Side-chain swaps in a minibinder against a probable branched-chain-amino-acid aminotransferase

The target is a probable branched-chain-amino-acid aminotransferase from Hyphomonadaceae, possibly just one domain of it.

Target sequence: MPVIQLNQSVSSANSVRAFDLTDRGLLLGDGVFDTSLVVDGHVVLRDRHIGRLLEACEIFGLDVSDASIEALMDSAVPAGETGALRVTVTRGPGARGLVGTTATTPTVLTSFTPQALNYPPPPVRLGVSAIHRNPTAPSALYKTLSYGDAIMGHRRALEAGFDDALFVTPDGRVSCSSVANIWARFGSALVTPPRGDGVVAGVMRNWILEHAAQAGYQVSERSLRLEDLRDADGVFLTNSLRLLVPVRAIDDLDFAPELPAKLVGLVGDLLTQAARTREA

Starting binder: MSGKMSKEEKRKKFKKMKENFEEVLKELGEEELIEEMRENFEKALEEVVEKNLDLIVAFFKFMNEVLSKEQRDELYEKHPEALRRVFADA

Predicted complex (target, then binder):
């Protein structure tokens, strides 16, 4: 299995292999990826990120082992560094044709990008995109290399003066931003669209679903329409790198730019635990 | 954003976070903690610079050492902007 490591701070002369330009990941977007936060040399929610990547690999028929992915993630993180770790698994080089009927050997790419943590980040404004999220598309449910719609939606939102796009399904259900899951707060209730609304199962999203009750919240997956957001006490985004992002506006609808306070603290505790684990 | 923050920049930012935190403590009527936390802060500052630690996570750890869980929950409930104010210049 070819392994390509990007943005290395230190490496042996022969540890990096050239990327094959006939790789179907390049030519057809035939691959998946996962992005995780690294704090002081430790991957935050490491086992969840490994599990999500392996699930996507299984769904798309990318033949990689649990042990190889674990080892590659661990080796890709420089000691003591903070930043973003991205692991990409492609189909690899294959026969011509859309399906590529011959057996393939997946290519694994790892990259680490040093970046200071910015948490809690400043509030964002979202513009509702004319590009819709298709809930039946595998690329809406898994982090695939087919990111053209998200990129175009995000770019058009920036051109219109927003910080990101908000996507809805063709029948008007709120889905996600270009890079994050969305949440609405109604009192102590925290609501996020279900996967049937065309969302990726975000690692932070799922962690909140499992743990926010510890902070006194009632969490649920429930479809939302844009008009339902008029009654929300707040709206926020979640992803693995920015954690919790307050939303101050969706188009002309304004929100108090506040995160659920006890959830902010719970995520802070998560970060301090990650920074000290696996030292021994 | 490719560059690492220098030790001098880390020191300045961590000290600014402390100043912002002290203002929050004064608003809470917890001014006694400011002097009590001085040695803990100096130790946290030295560790952050020496080990090149992330400023925000290190400051969360520092706050956890100087505030009880009840005090942190009260801070977040009564002053929901407190974390943004502490980290405003980070």
């Amino acid at each position: 299995m070819p392994v390509i490591q990007l943005n290395q701070s230190v490496s042996s002369a022969n540890s990096v292999r050239a990327f094959d330009l006939t790789d179907r990941g390049l030519l057809l977007g035939d691959g998946v990826f996962d992005t995780s936060l690294v704090v002081d040399g430790h991957v935050v929610l490491r086992d969840r990120h490994i599990g999500r990547l392996l699930e996507a690999c299984e769904i798309f028929g990318l033949d990689v082992s649990d042990a190889s992915i674990e080892a590659l993630m661990d080796s890709a993180v420089p000691a003591g560094e903070t930043g973003a770790l991205r692991v990409t698994v492609t189909r690899g080089p294959g026969a011509r044709g859309l399906v590529g009927t011959t057996a393939t050997t997946p290519t694994v790419l790892t990259s680490f990008t040093p970046q200071a943590l910015n948490y809690p980040p400043p509030p964002v404004r979202l513009g509702v995109s004319a590009i819709h999220r298709n809930p039946t598309a595998p690329s809406a449910l898994y982090k695939t290399l087919s990111y053209g719609d998200a990129i175009m939606g995000h770019r058009r939102a920036l051109e219109a003066g927003f910080d990101d796009a908000l996507f809805v399904t063709p029948d008007g259900r709120v889905s996600c931003s270009s890079v994050a899951n969305i949440w609405a707060r109604f009192g102590s209730a925290l609501v996020t669209p279900p996967r049937g609304d065309g969302v990726v199962a975000g690692v932070m999203r799922n962690w909140i679903l499992e743990h926010a009750a510890q902070a006194g919240y009632q969490v649920s997956e429930r479809s939302l329409r844009l008009e339902d957001l008029r009654d929300a006490d707040g709206v926020f985004l979640t992803n693995s790198l920015r954690l919790l992002v307050p939303v101050r506006a969706i188009d002309d609808l304004d929100f108090a730019p506040e995160l659920p306070a006890k959830l902010v603290g719970l995520v802070g505790d998560l970060l301090t635990q990650a920074a000290r684990t696996r030292e021994a | 954003m490719s560059g690492k923050m220098s030790k001098e920049e880390k020191r300045k930012k961590f000290k600014k976070m402390k100043e912002n935190f002290e203002e929050v403590l004064k608003e809470l009527g917890e001014e006694e903690l400011i002097e009590e936390m001085r040695e803990n802060f100096e130790k946290a500052l030295e560790e952050v610079v020496e080990k090149n630690l992330d400023l925000i996570v290190a400051f969360f750890k520092f706050m956890n050492e100087v505030l009880s869980k009840e005090q942190r929950d009260e801070l977040y409930e009564k002053h929901p902007e407190a974390l943004r104010r502490v980290f405003a210049d980070a």

None of these binders has been made or assayed, so every structure and binding effect is a prediction.

Round 1. R84Y raises predicted affinity. In binder helix 5, the arginine forms a salt bridge with target E258. Tyrosine instead packs against target P120 and P121 and hydrogen bonds to the P121 backbone, while binder P80 picks up contact with E258. Aromatic rings sit well against prolines, which probably helps outweigh the lost bridge and some lost packing elsewhere. Y84 is carried forward.

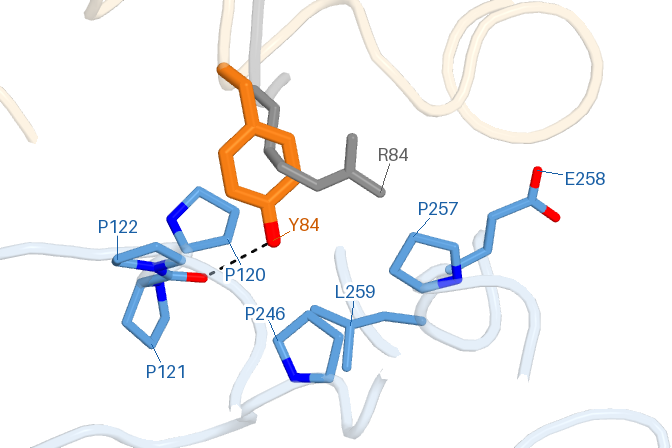
R84Y near target P120, P121 and E258, with the old side chain gray, the new one orange and target residues blue. Dashes in these pictures mark polar contacts in a single prediction; some don't hold up in repeat predictions, and the text doesn't count them.

Round 2. With F60D, predicted affinity falls sharply. The phenylalanine, in binder helix 3, lies against target Y119 and G268, whereas the aspartate variant cannot be placed on the target with confidence. Burying a charge on this largely nonpolar patch is the likely problem.

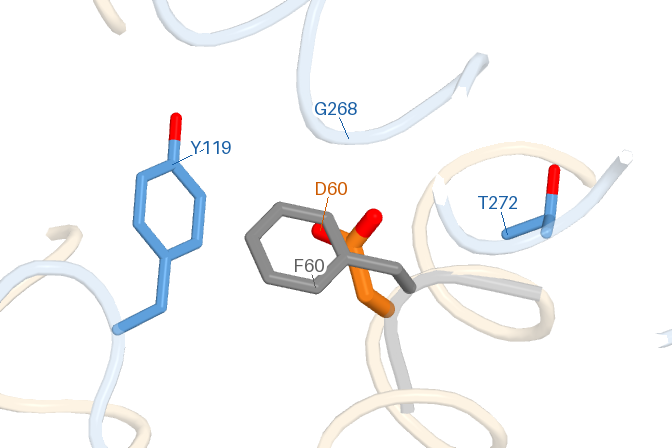
F60D, laid onto the earlier design's pose, with target Y119, G268 and T272.

Round 3. P80R lowers predicted affinity. This binder loop proline rests on target E258. Arginine touches target A261 instead and brings its positive charge close to target R185, and binder Y84 loses its hydrogen bond to P121. Charge repulsion may contribute, as may the loss of proline's rigidity.

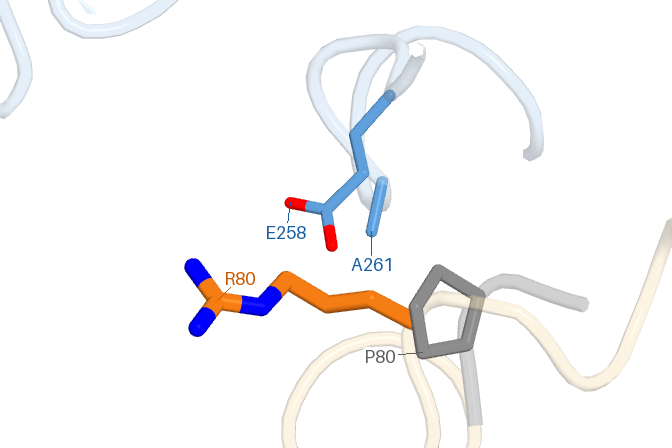
P80R beside target E258 and A261.

Round 4. K4R leaves predicted affinity about the same. Either side chain reaches from the binder's N-terminal loop to form a salt bridge with target E81, so the two seem interchangeable. The best design so far keeps K4.

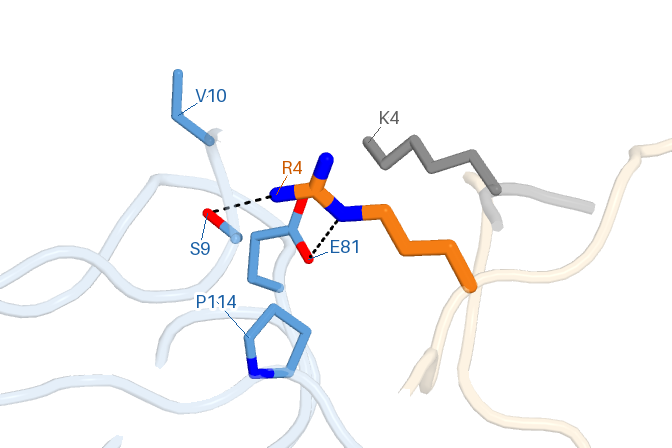
K4R with target S9, V10, E81 and P114.

Round 5. P80A brings a large fall in predicted affinity. Alanine gives up the packing on target E258 and only grazes A261. The bridge from binder R72 to target D269 disappears, as does the Y84 hydrogen bond. Both replacements at position 80 cost that hydrogen bond, suggesting that proline shapes the loop to position the neighboring helix.

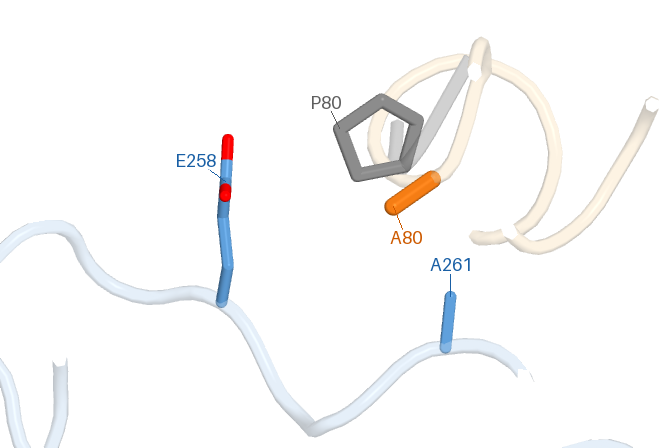
P80A beside target E258 and A261.

Round 6. Under N64Y+D73L, predicted affinity drops steeply. Binder N64, in helix 3, hydrogen bonds to target D269, while tyrosine only packs against D269 and R276. In helix 4, leucine touches target K262 as the aspartate does, but without a complementary charge. Binder K4 and D54 also lose polar contacts, with target E81 and D40. Putting greasier groups against charged residues may be costly, though neither swap can be blamed alone.

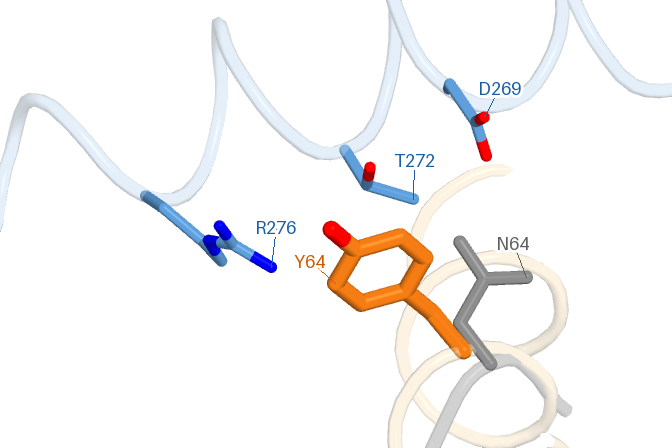
N64Y with target D269, T272 and R276.

Round 7. Y84W sends predicted affinity far down. Tryptophan still packs on target P120 but loses both the packing and the backbone hydrogen bond at P121. The binder's K4 bridge and P80 contact go too. The site apparently rewards tyrosine's particular shape and hydroxyl, which a larger ring cannot mimic.

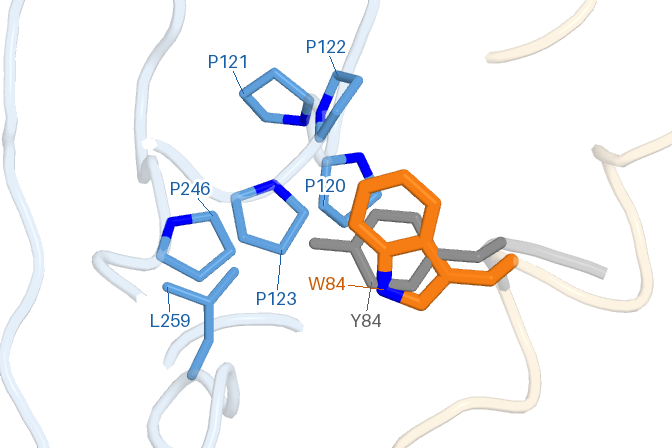
Y84W near target P120, P121, P122 and L259.

Round 8. Predicted affinity rises with F60L. Where phenylalanine presses on target Y119 and G268, leucine only brushes Y119, L271 and T272. Binder Y76 gains packing on target V264, while binder F87 loses its packing on P120. The contacts don't clearly explain the gain, but a smaller hydrophobe may let the surrounding helices settle better. L60 joins Y84 in the best design so far.

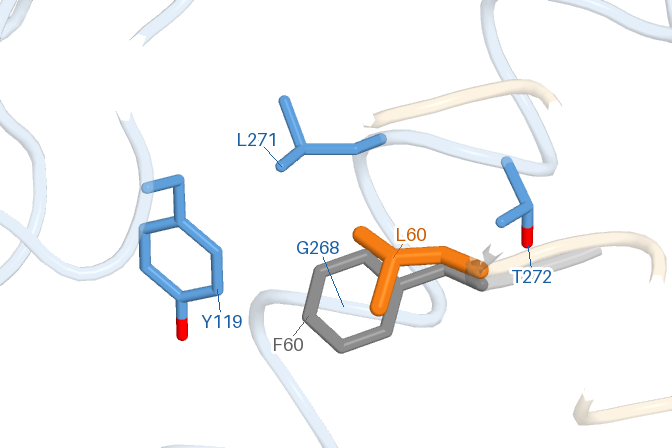
F60L with target Y119, G268, L271 and T272.

Round 9. L60Y+F87Y cuts predicted affinity heavily. Tyrosine at binder position 60 restores ring packing on target Y119 and G268. Position 87, in helix 5, goes from light contact with Y119 and P120 to light contact with Y119 alone, and binder E77 leaves target A261. Extra bulk or poorly satisfied hydroxyls could be responsible, but the two swaps are not separated.

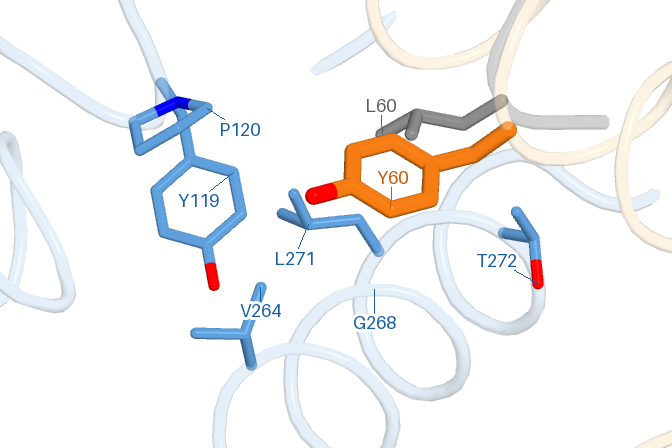
L60Y with target Y119, V264, G268, L271 and T272.

Round 10. For A88H, predicted affinity falls. The alanine, in the binder's C-terminal loop, makes no lasting target contact. Histidine adds a hydrogen bond to the backbone of target P120, but binder Y84 loses its P120 packing and its P121 hydrogen bond, and binder V57 loses target T272. The new bond seems to come at the expense of better ones.

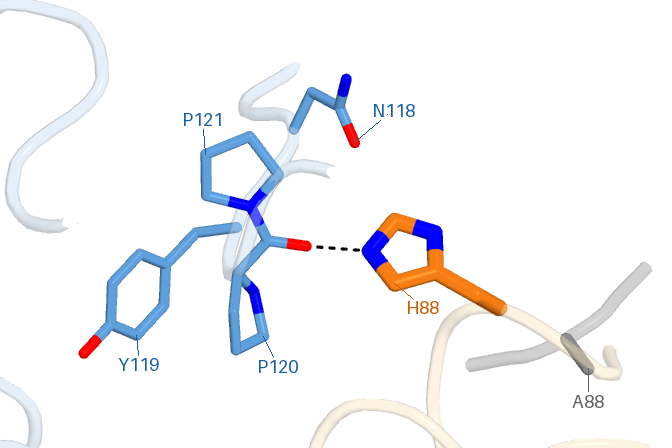
A88H next to target N118, Y119, P120 and P121.

Round 11. N52D+R72M produces a steep fall in predicted affinity. Binder loop position 52 skims target D40 and G80 either way, though aspartate puts a negative charge near the acidic D40. In helix 4, methionine gives up R72's salt bridge to target D269 and finds no stable replacement. Binder D54 also loses its hold on target T82 and L117. Both swaps look electrostatically unhelpful, and their shares are unknown.

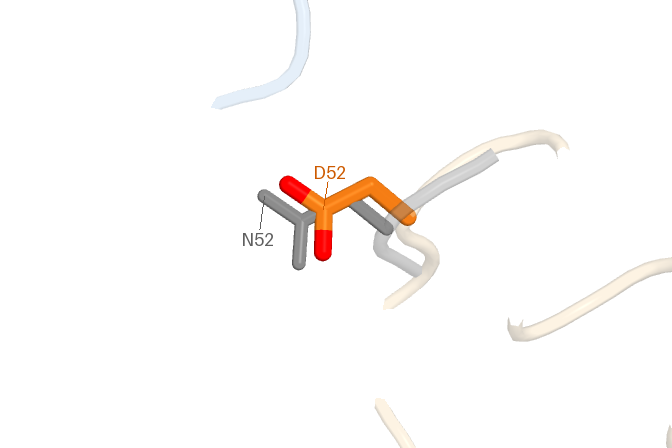
N52D, with no target residue close enough to be drawn.

Round 12. R72T+Y76F also lowers predicted affinity greatly. Beforehand, these helix 4 residues supply the bridge to target D269 and packing on target A261, V264 and G265. The variant has no reliable binding pose, so its contacts can't be read. Losing R72 is common to this round and the previous one, which makes it a suspect, but the missing tyrosine hydroxyl could matter too.

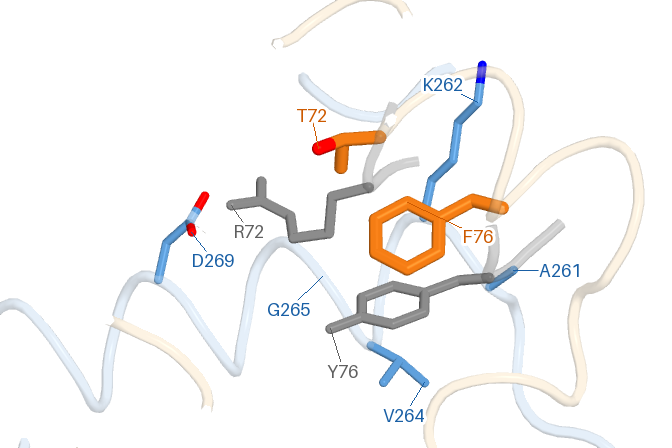
R72T+Y76F with target A261, K262, V264, G265 and D269.

Round 13. Predicted affinity falls a long way with L83V. In binder helix 5, valine keeps leucine's contact with target P120 and even adds V264. However, binder Y84 stops packing on P121 and E77 comes off A261. Valine is shorter and less suited to helices, so it may disturb how its neighbors are presented.

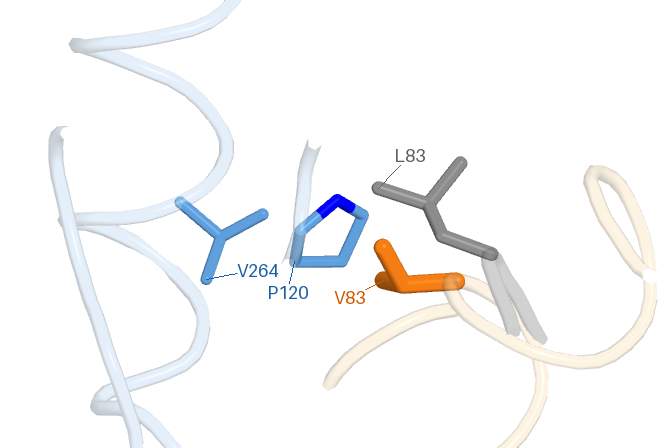
L83V with target P120 and V264.

Round 14. E77Q reduces predicted affinity. Both side chains pack on target A261 from binder helix 4, so the local contacts don't explain it. The K4 bridge to target E81 is lost elsewhere. Glutamate's charge may be useful near target K262, with which it pairs in the starting design.

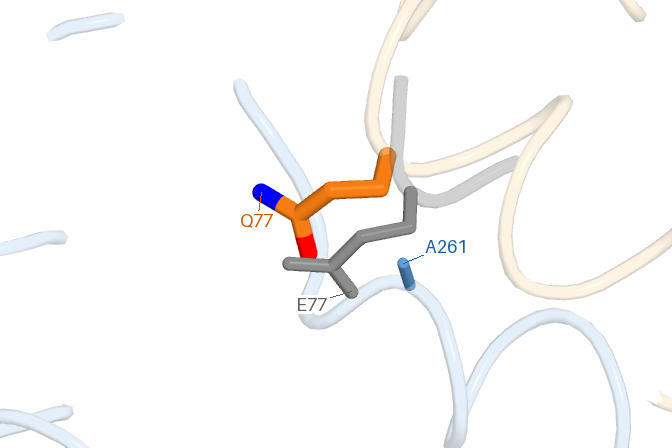
E77Q beside target A261.

Round 15. With I56V+N64Q, predicted affinity rises. Both sit in binder helix 3. Valine preserves isoleucine's packing on target L117. Asparagine by now makes only glancing contact with target D269 and T272, while the longer glutamine hydrogen bonds to both and packs on T272, which binder K61 no longer does. That extra reach is a plausible explanation, although neither swap is tried alone. Both are carried forward.

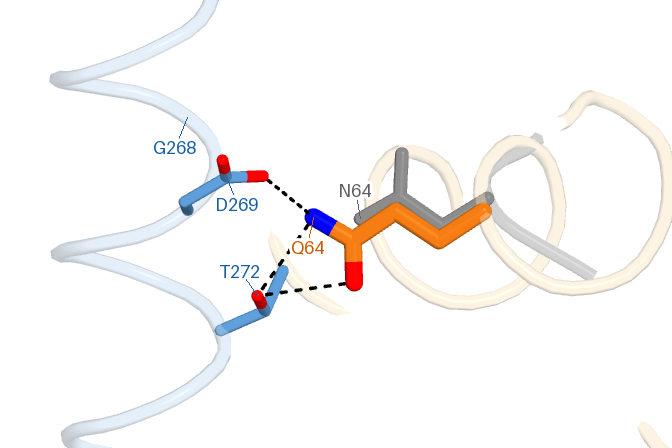
N64Q with target G268, D269 and T272.

Round 16. L60M makes predicted affinity fall. Methionine packs more fully than leucine on target Y119 and L271, and binder K61, L83 and F87 gain contacts. Against that, binder D54 loses its backbone hydrogen bond to target D40, and V57 loses T272. As with phenylalanine, closer packing here may keep other parts of the binder from seating well.

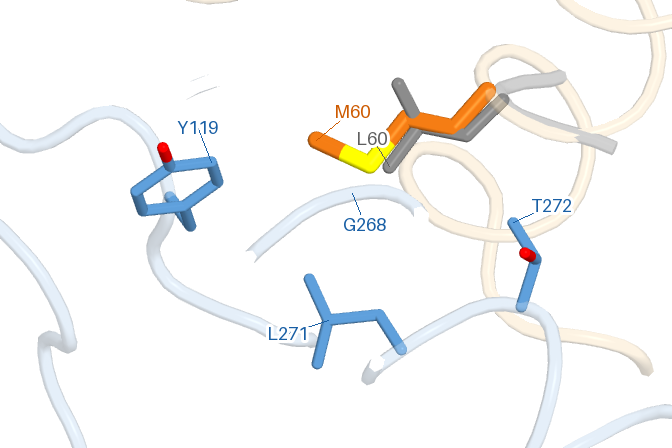
L60M with target Y119, G268, L271 and T272.

Round 17. After M1F, predicted affinity is essentially unchanged. Neither residue at the binder's N-terminus holds a contact with the target, so the added ring presumably has little to do. M1 stays.

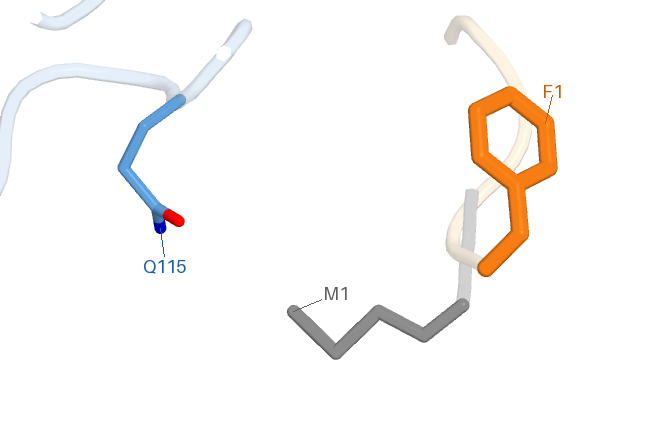
M1F near target Q115.

The best design overall carries I56V+F60L+N64Q+R84Y. Its predicted affinity is far above that of the start, and its interface is modelled with confidence.

Final binder: MSGKMSKEEKRKKFKKMKENFEEVLKELGEEELIEEMRENFEKALEEVVEKNLDLVVAFLKFMQEVLSKEQRDELYEKHPEALYRVFADA

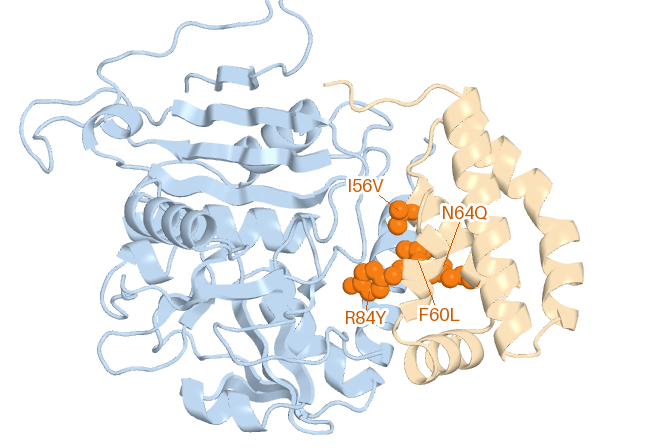
The whole final complex, with the target pale blue, the binder pale orange and side chains that differ from the start as orange spheres.

At target P120 and P121, the predictions favor a binder tyrosine at 84 that both packs and hydrogen bonds, supported by leucine at 83 and proline at 80. They favor a compact hydrophobe, leucine, at binder position 60, beside target Y119 and L271. Nearby, the best design uses valines at 56 and 57 to cover target L117, V39, L271 and T272, and Y76 to cover A261, V264 and G265.

Around this packing, the predictions favor complementary polar groups: binder Q64 reaching target D269 and T272, K69 and R72 pairing with D269, and lysine or arginine at 4 for E81. Binder D54 ties down target D40 and L117, and glutamate is preferred to glutamine at 77. The evidence for 56, 64 and 72 comes only from paired swaps, and 54, 57 and 69 are never varied.

The predictions argue against a negative charge or a bulkier residue at 60, tryptophan at 84, valine at 83, histidine at 88 and replacing P80. A new contact is poor value here when it displaces the hold of Y84 or D54.